A Nanobody Against the HIT Domain-Containing Protein of Cohaesibacter

The surface covered by the nanobody comprised a helix near the C-terminus of the Cohaesibacter HIT domain-containing protein and the loops beside it, where hydrophobic side chains lay among aspartates. Structures and changes in binding alike were computed, not measured in the laboratory.

Target sequence: MSQFTLDPQLGADSLPLLELDLCTLRVMNDATYPWILMVPKQAGLAELIDLSIEDQHRLTDEIRAVSTALQAVTKCDKLNVAALGNMVRQLHIHVIARFEGDAAWPGPVWGKVPAVAYDEMDGNALIADMKRAIMAEL

Starting nanobody: QVQLVESGGGLVQPGGSLRLSCAASRSITSNMTVGWYRQAPGKERESVASHMAYGFTVYADSVKGRFTISRDNAKNTVYLQMNSLKPEDTAVYYCTTSNLKDGEKSWGQGTQVTVSS

This is the structural model for those sequences.
Amino acid sequence: MSQFTLDPQLGADSLPLLELDLCTLRVMNDATYPWILMVPKQAGLAELIDLSIEDQHRLTDEIRAVSTALQAVTKCDKLNVAALGNMVRQLHIHVIARFEGDAAWPGPVWGKVPAVAYDEMDGNALIADMKRAIMAEL
Amino acid sequence: QVQLVESGGGLVQPGGSLRLSCAASRSITSNMTVGWYRQAPGKERESVASHMAYGFTVYADSVKGRFTISRDNAKNTVYLQMNSLKPEDTAVYYCTTSNLKDGEKSWGQGTQVTVSS
């Protein structure tokens, strides 16, 4: 089976956003930080280096588009881009808008505060704006 | 615990404008979501406008283009500018803030807005 399947934990923790050529994009369901999850749609990936060199470059291009869009939508002070695979083995990339004074500043977002689910109106609006902004960067 | 006090409500004719203010007893930081809800007689409370921590604003469809939420963190104040008011906007308006630690909302006591000929 060469079929890609999103890790159940990543699916449970996030909301659908957009499908790109390489990655499926999701919004982490934590209203504390504007936070995009990028998952390359290839079976069996655990590490960035499991991608072909060509697809590593393609991943970088998609990270640029998502990062540029996230900055434009949120006007964040900083972006954090990370891949952490100890808890969830499937390769996934975090792109997080950070603000001075946010709940975790100046540290990373993990382990600081419990996730706060988006209200439906708020989550839908963020998704709509992010779709528009990402499409403009493609 | 944040205490919220709304003001600026009143009686206004259709097509008129009002500006609601919400004073907070403690700092409203840039990493809080603030919002306005309303409750008309005999109806459930509904979300009207939300100003998310990162500056993104959201409005109910019924008020888009007529209402504007804003905040002044230096004054610990949230505003709702209401233009082109209609009788269906008649309600008690509540200011809210969300605590980032656990998503717990604080609510004000409300201010009455009545739109009537």

Numbering ran sequentially along each chain, not by an antibody scheme, and residues are the nanobody's unless marked as the target's. Each mutant was made from the working design, the best obtained so far.

(1) Met52→Arg + Tyr54→Val altered CDR2, where Met52 rested against target Tyr118 and Asp122, and Tyr54 against target Phe99. With these substitutions, the nanobody was predicted to bind more loosely. No reliable complex emerged, although burying a charge or losing an aromatic contact may have been costly.

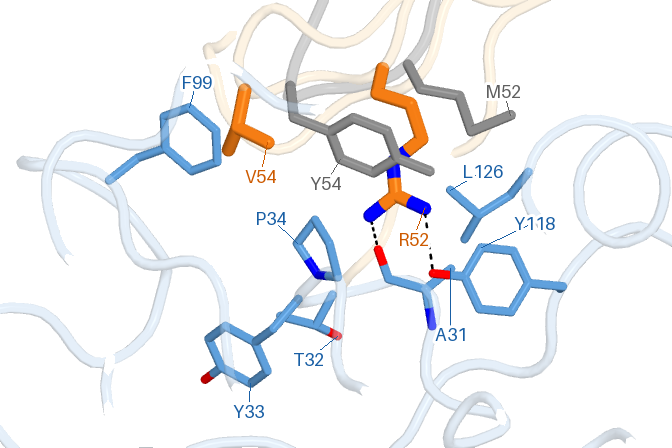
Met52→Arg + Tyr54→Val, with old side chains gray, new ones orange, and target residues, including Phe99 and Tyr118, blue. These views use one predicted model apiece and draw its polar contacts as dashes; the text follows the consensus of the predictions, so the two can differ.

(2) Tyr54→Arg + Leu100→Ala + Gly103→Ser replaced the ring on target Phe99 and two CDR3 residues that grazed target Val116, Leu100 also brushing target Thr32. The predicted effect on binding was negative. The mutant could not be placed with confidence; arginine perhaps suited the hydrophobic patch poorly, but its effect was not isolated.

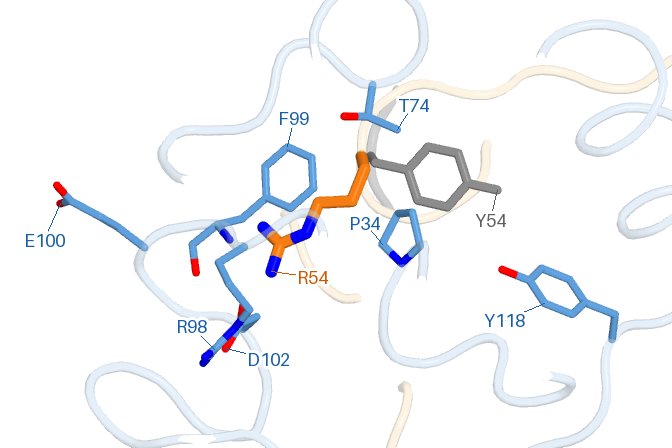
Tyr54→Arg, overlaid on the earlier pose near target Pro34 and Phe99.

(3) Tyr54→Met + Phe56→Asn + Lys105→Phe was examined next. The original rings lay against target Phe99 and Leu126, respectively, while Lys105 formed a salt bridge with target Asp119. Modelled binding was diminished. The new contacts were uncertain, and losing either ring or the charge pair could have been responsible.

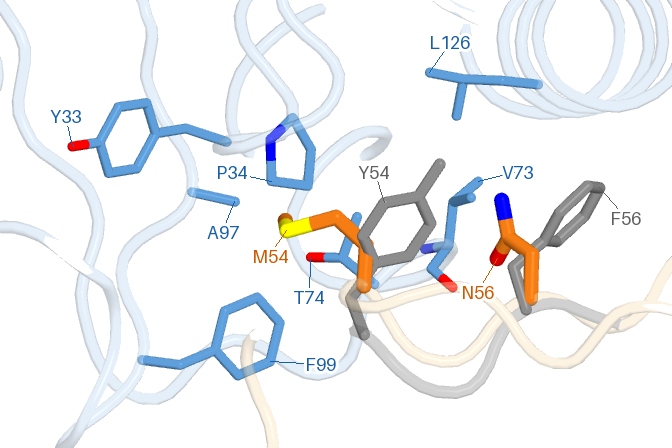
Tyr54→Met + Phe56→Asn, overlaid on the earlier pose near target Phe99 and Leu126.

(4) In Val58→Ile + Lys101→Phe, the valine had sat against target Met121 and Ala125, and the lysine had just reached target Pro114. The mutant was expected to bind less avidly than the working design. Crowding against the helix was possible, but no dependable structure showed it.

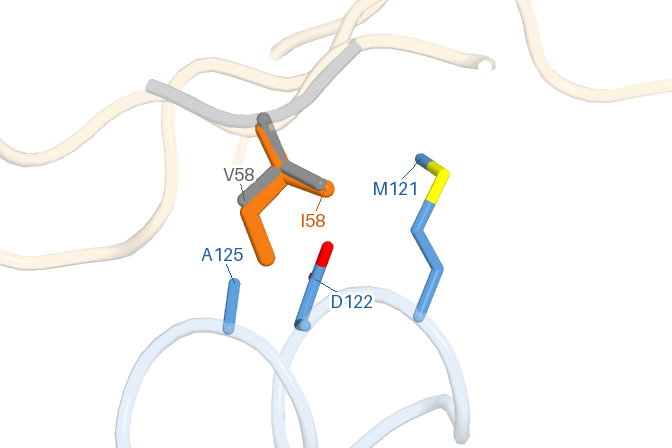
Val58→Ile, overlaid on the earlier pose beside target Met121, Asp122 and Ala125.

(5) Ser50→Thr added a methyl group to a residue hydrogen-bonded to target Asp122. Once it was introduced, predicted binding loosened. The complex became uncertain even though the hydroxyl remained, suggesting little room for a branched side chain.

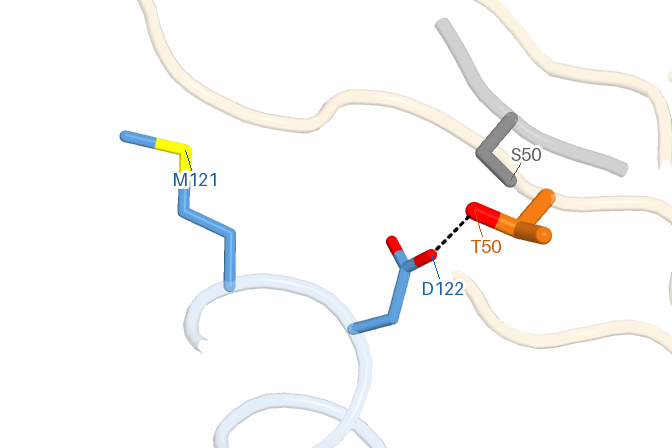
Ser50→Thr beside target Met121 and Asp122.

(6) Asn31→Tyr enlarged a CDR1 residue lying against target Asp102. The computed outlook was neutral, and the starting design was retained. Tyrosine leaned on target Ala103 instead, apparently exchanging one loop contact for another of similar value.

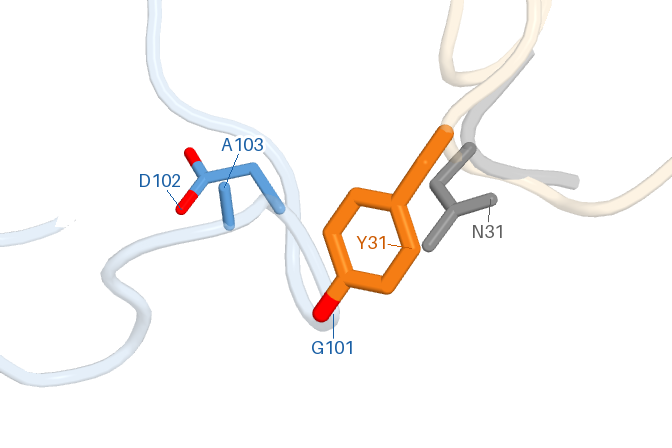
Asn31→Tyr near target Asp102 and Ala103, with the old nanobody overlaid on the new pose.

(7) Tyr54→Met + Tyr59→Ser + Lys105→His changed the ring on target Phe99, a tyrosine skimming target Met121, and the salt-bridge partner of target Asp119. Predicted binding was reduced. No trustworthy pose was found; mostly uncharged histidine would probably pair poorly with aspartate, though the other substitutions may also have contributed.

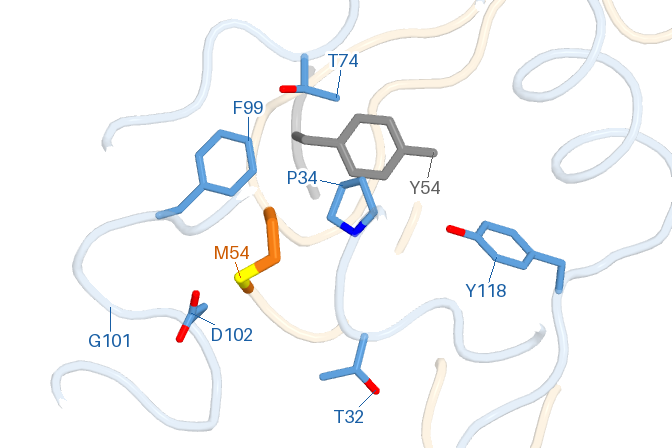
Tyr54→Met near target Pro34 and Phe99.

(8) Phe56→Met replaced the CDR2 ring resting on target Leu126. The mutant was predicted to bind far more avidly and became the working design. Methionine settled against target Ala125, and its slimmer, flexible side chain probably fitted the helix better than a rigid ring.

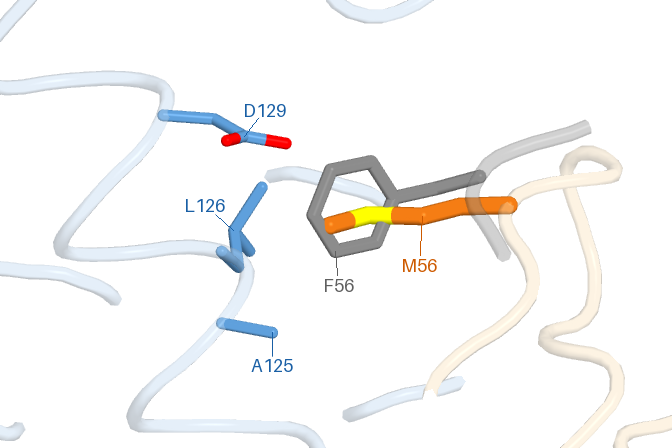
Phe56→Met beside target Ala125, Leu126 and Asp129.

(9) Ser50→Ala + Tyr59→Phe + Lys101→Arg removed the hydroxyl bonded to target Asp122 and altered residues grazing target Met121 and Pro114. The nanobody was expected to bind much as before, and the substitutions were not kept. It adopted a different pose, in which Ala50 and Arg101 lacked steady contacts and Phe59 hydrogen-bonded to target Gly101, backbone to backbone. This rearrangement may have offset the lost serine bond.

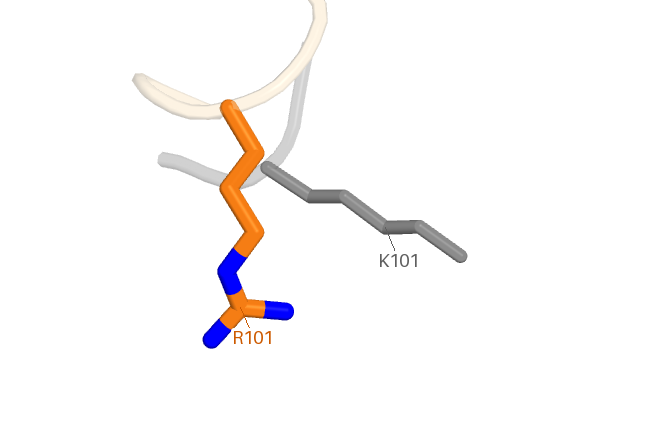
Lys101→Arg, with the old nanobody overlaid on the new pose and no target residue near enough to draw.

(10) Ser50→Leu + Tyr59→Glu again replaced the hydrogen-bond partner of target Asp122 and the tyrosine skimming target Met121. The predicted outlook was unfavorable. In an altered pose, Leu50 found no lasting partner and Glu59 only brushed target Gly101, so little seemed to compensate for the missing bond.

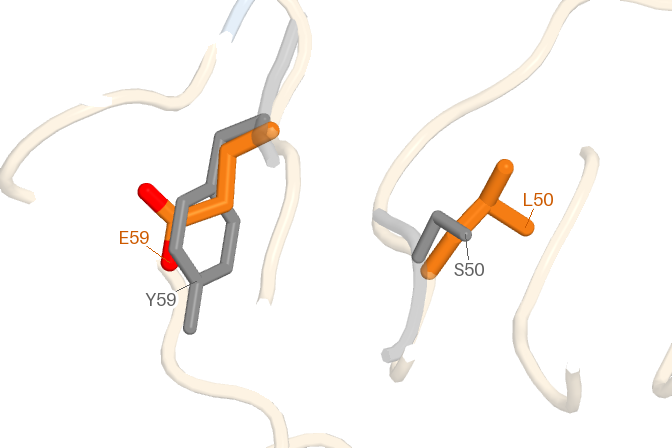
Ser50→Leu + Tyr59→Glu, with the old nanobody overlaid on the new pose and no target residue within drawing range.

(11) Asn31→Leu + Lys101→Glu was then examined. In the working design, Asn31 lay against target Asp102 and hydrogen-bonded to the backbone of target Gly101, while Lys101 grazed target Pro114. Modelled binding was enhanced, and both substitutions were carried forward. Leu31 stayed against target Asp102, Glu101 lightly touched target Val113 and Pro114, and Leu100 gained packing against target Ala31 and Val116. Closer seating of CDR3 may have helped, but neither substitution could be credited alone.

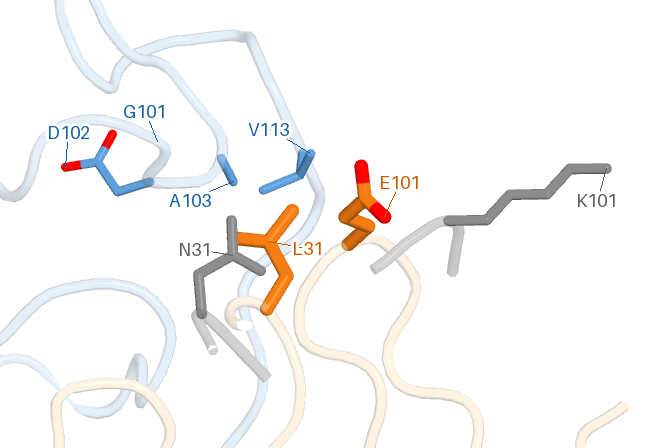
Asn31→Leu + Lys101→Glu with target Gly101, Asp102 and Val113.

(12) Ser50→Tyr + Ser98→Ile + Glu101→Val changed the serine bonded to target Asp122, another just reaching target Val116, and the glutamate near target Val113 and Pro114. The mutant was expected to bind far less avidly than the working design. Its placement was unresolved, although a bulky ring at position 50 plausibly obstructed the approach to the helix.

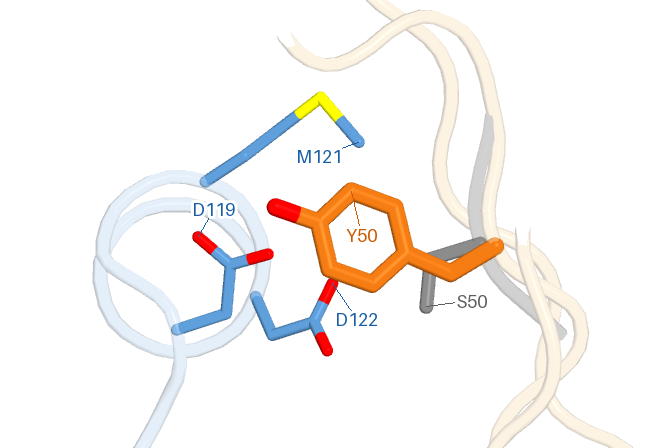
Ser50→Tyr, overlaid on the earlier pose near target Asp119, Met121 and Asp122.

(13) Leu31→Val shortened the side chain resting on target Asp102. With valine in place, the nanobody was predicted to bind more loosely. Val31 contacted target Gly101 and Asp102, and Met56 reached target Leu126, but Leu100 lost its packing against target Ala31. These mixed changes did not clearly explain the decline.

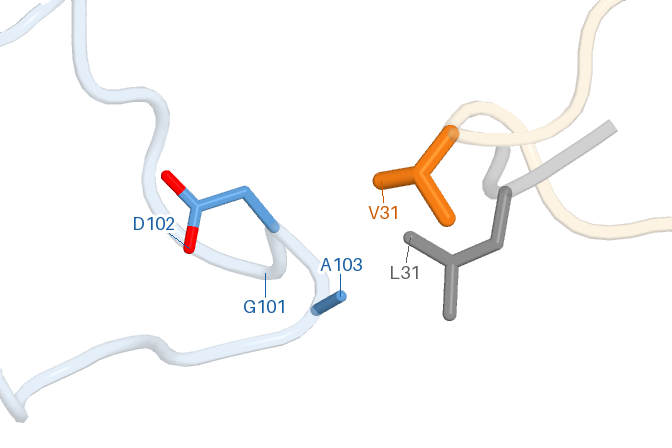
Leu31→Val beside target Gly101, Asp102 and Ala103.

(14) Leu100→Ile + Gly103→Phe altered CDR3. Leu100 had nestled against target Ala31, Thr32 and Val116, with a backbone hydrogen bond to that threonine, while Gly103 grazed target Val116. The computed outlook was strongly negative. No reliable arrangement emerged; branching near the backbone or losing glycine's flexibility may have distorted the loop.

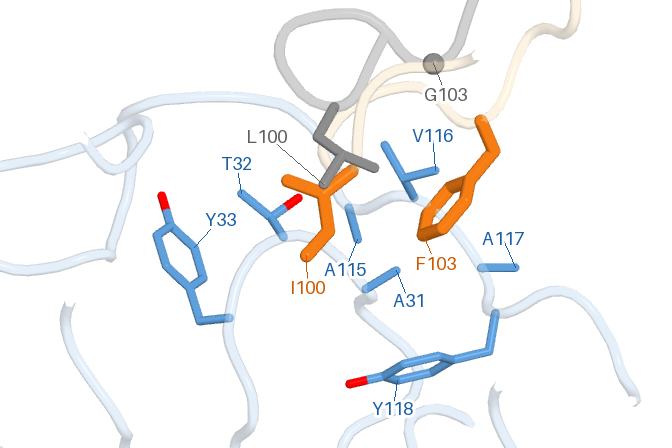
Leu100→Ile + Gly103→Phe, overlaid on the earlier pose near target Ala31, Thr32 and Val116.

(15) Ser50→Ala + Leu100→Phe removed the hydroxyl bonded to target Asp122 and enlarged the residue against target Ala31, Thr32 and Val116. Predicted binding was greatly diminished. The pose changed, leaving Ala50 without a steady contact and Phe100 only skimming target Val73 and Asp129. Because alanine had been tolerated in mutant 9, phenylalanine was the likelier cause, though the backgrounds differed.

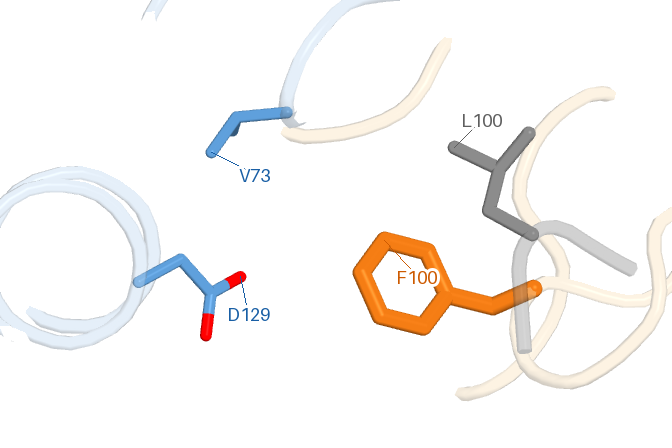
Leu100→Phe near target Val73 and Asp129, with the old nanobody overlaid on the new pose.

(16) Leu31→Asn + Met52→Leu + Tyr54→Phe changed the leucine on target Asp102, the methionine on target Tyr118 and Asp122, and the tyrosine on target Pro34 and Phe99. The mutant was expected to bind more avidly and became the working design. Asn31 regained its bond to the backbone of target Gly101, Leu52 lay against target Asp122, and Phe54 kept both ring contacts. Met56 added target Leu126 and Val58 added target Asp122, whereas Leu100 lost its packing. A snugger CDR2 may have outweighed that loss, although individual contributions could not be separated.

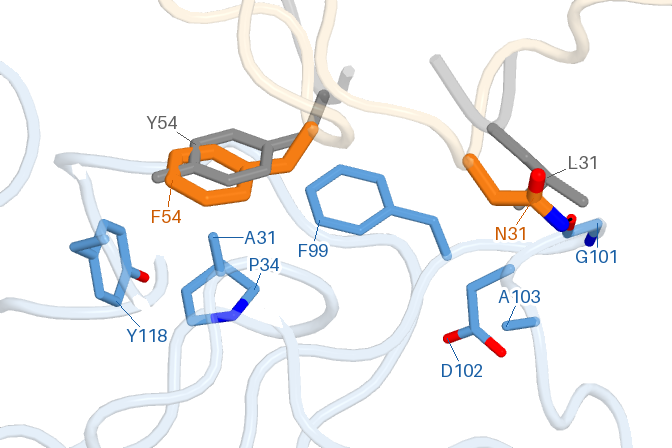
Leu31→Asn + Tyr54→Phe with target Pro34, Phe99, Gly101 and Asp102.

This mutant was the best overall. It carried Met52→Leu + Tyr54→Phe + Phe56→Met + Lys101→Glu relative to the start and was predicted to bind far better, through a confidently modelled interface.

Final nanobody: QVQLVESGGGLVQPGGSLRLSCAASRSITSNMTVGWYRQAPGKERESVASHLAFGMTVYADSVKGRFTISRDNAKNTVYLQMNSLKPEDTAVYYCTTSNLEDGEKSWGQGTQVTVSS

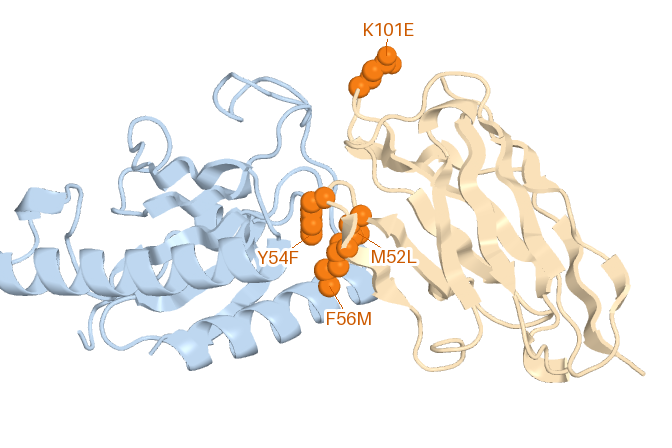
The final complex, with the target pale blue, the nanobody pale orange, and side chains differing from the start as orange spheres.

Taken together, the predictions favored an interface centered on CDR2, with moderately sized, nonaromatic hydrophobic side chains against the target helix: Leu52, Val58 and especially Met56, the only substitution to improve predicted binding on its own. They also favored a ring at position 54 against target Pro34 and Phe99, although that ring was never removed in isolation. Polar contacts surrounded this core, with Ser50 bonded to target Asp122, Lys105 and framework Tyr37 to target Asp119, and Asn31 to the backbone of target Gly101. Ser47 and Ser98 added packing against target Met121 and Val116, respectively.

Positions 31 and 101 appeared more permissive, although valine fared worse than leucine at 31. The predictions argued against enlarging Ser50 and, on evidence from combined substitutions only, against a nonaromatic residue at 54, loss of the positive charge at 105, or replacement of Leu100 and Gly103.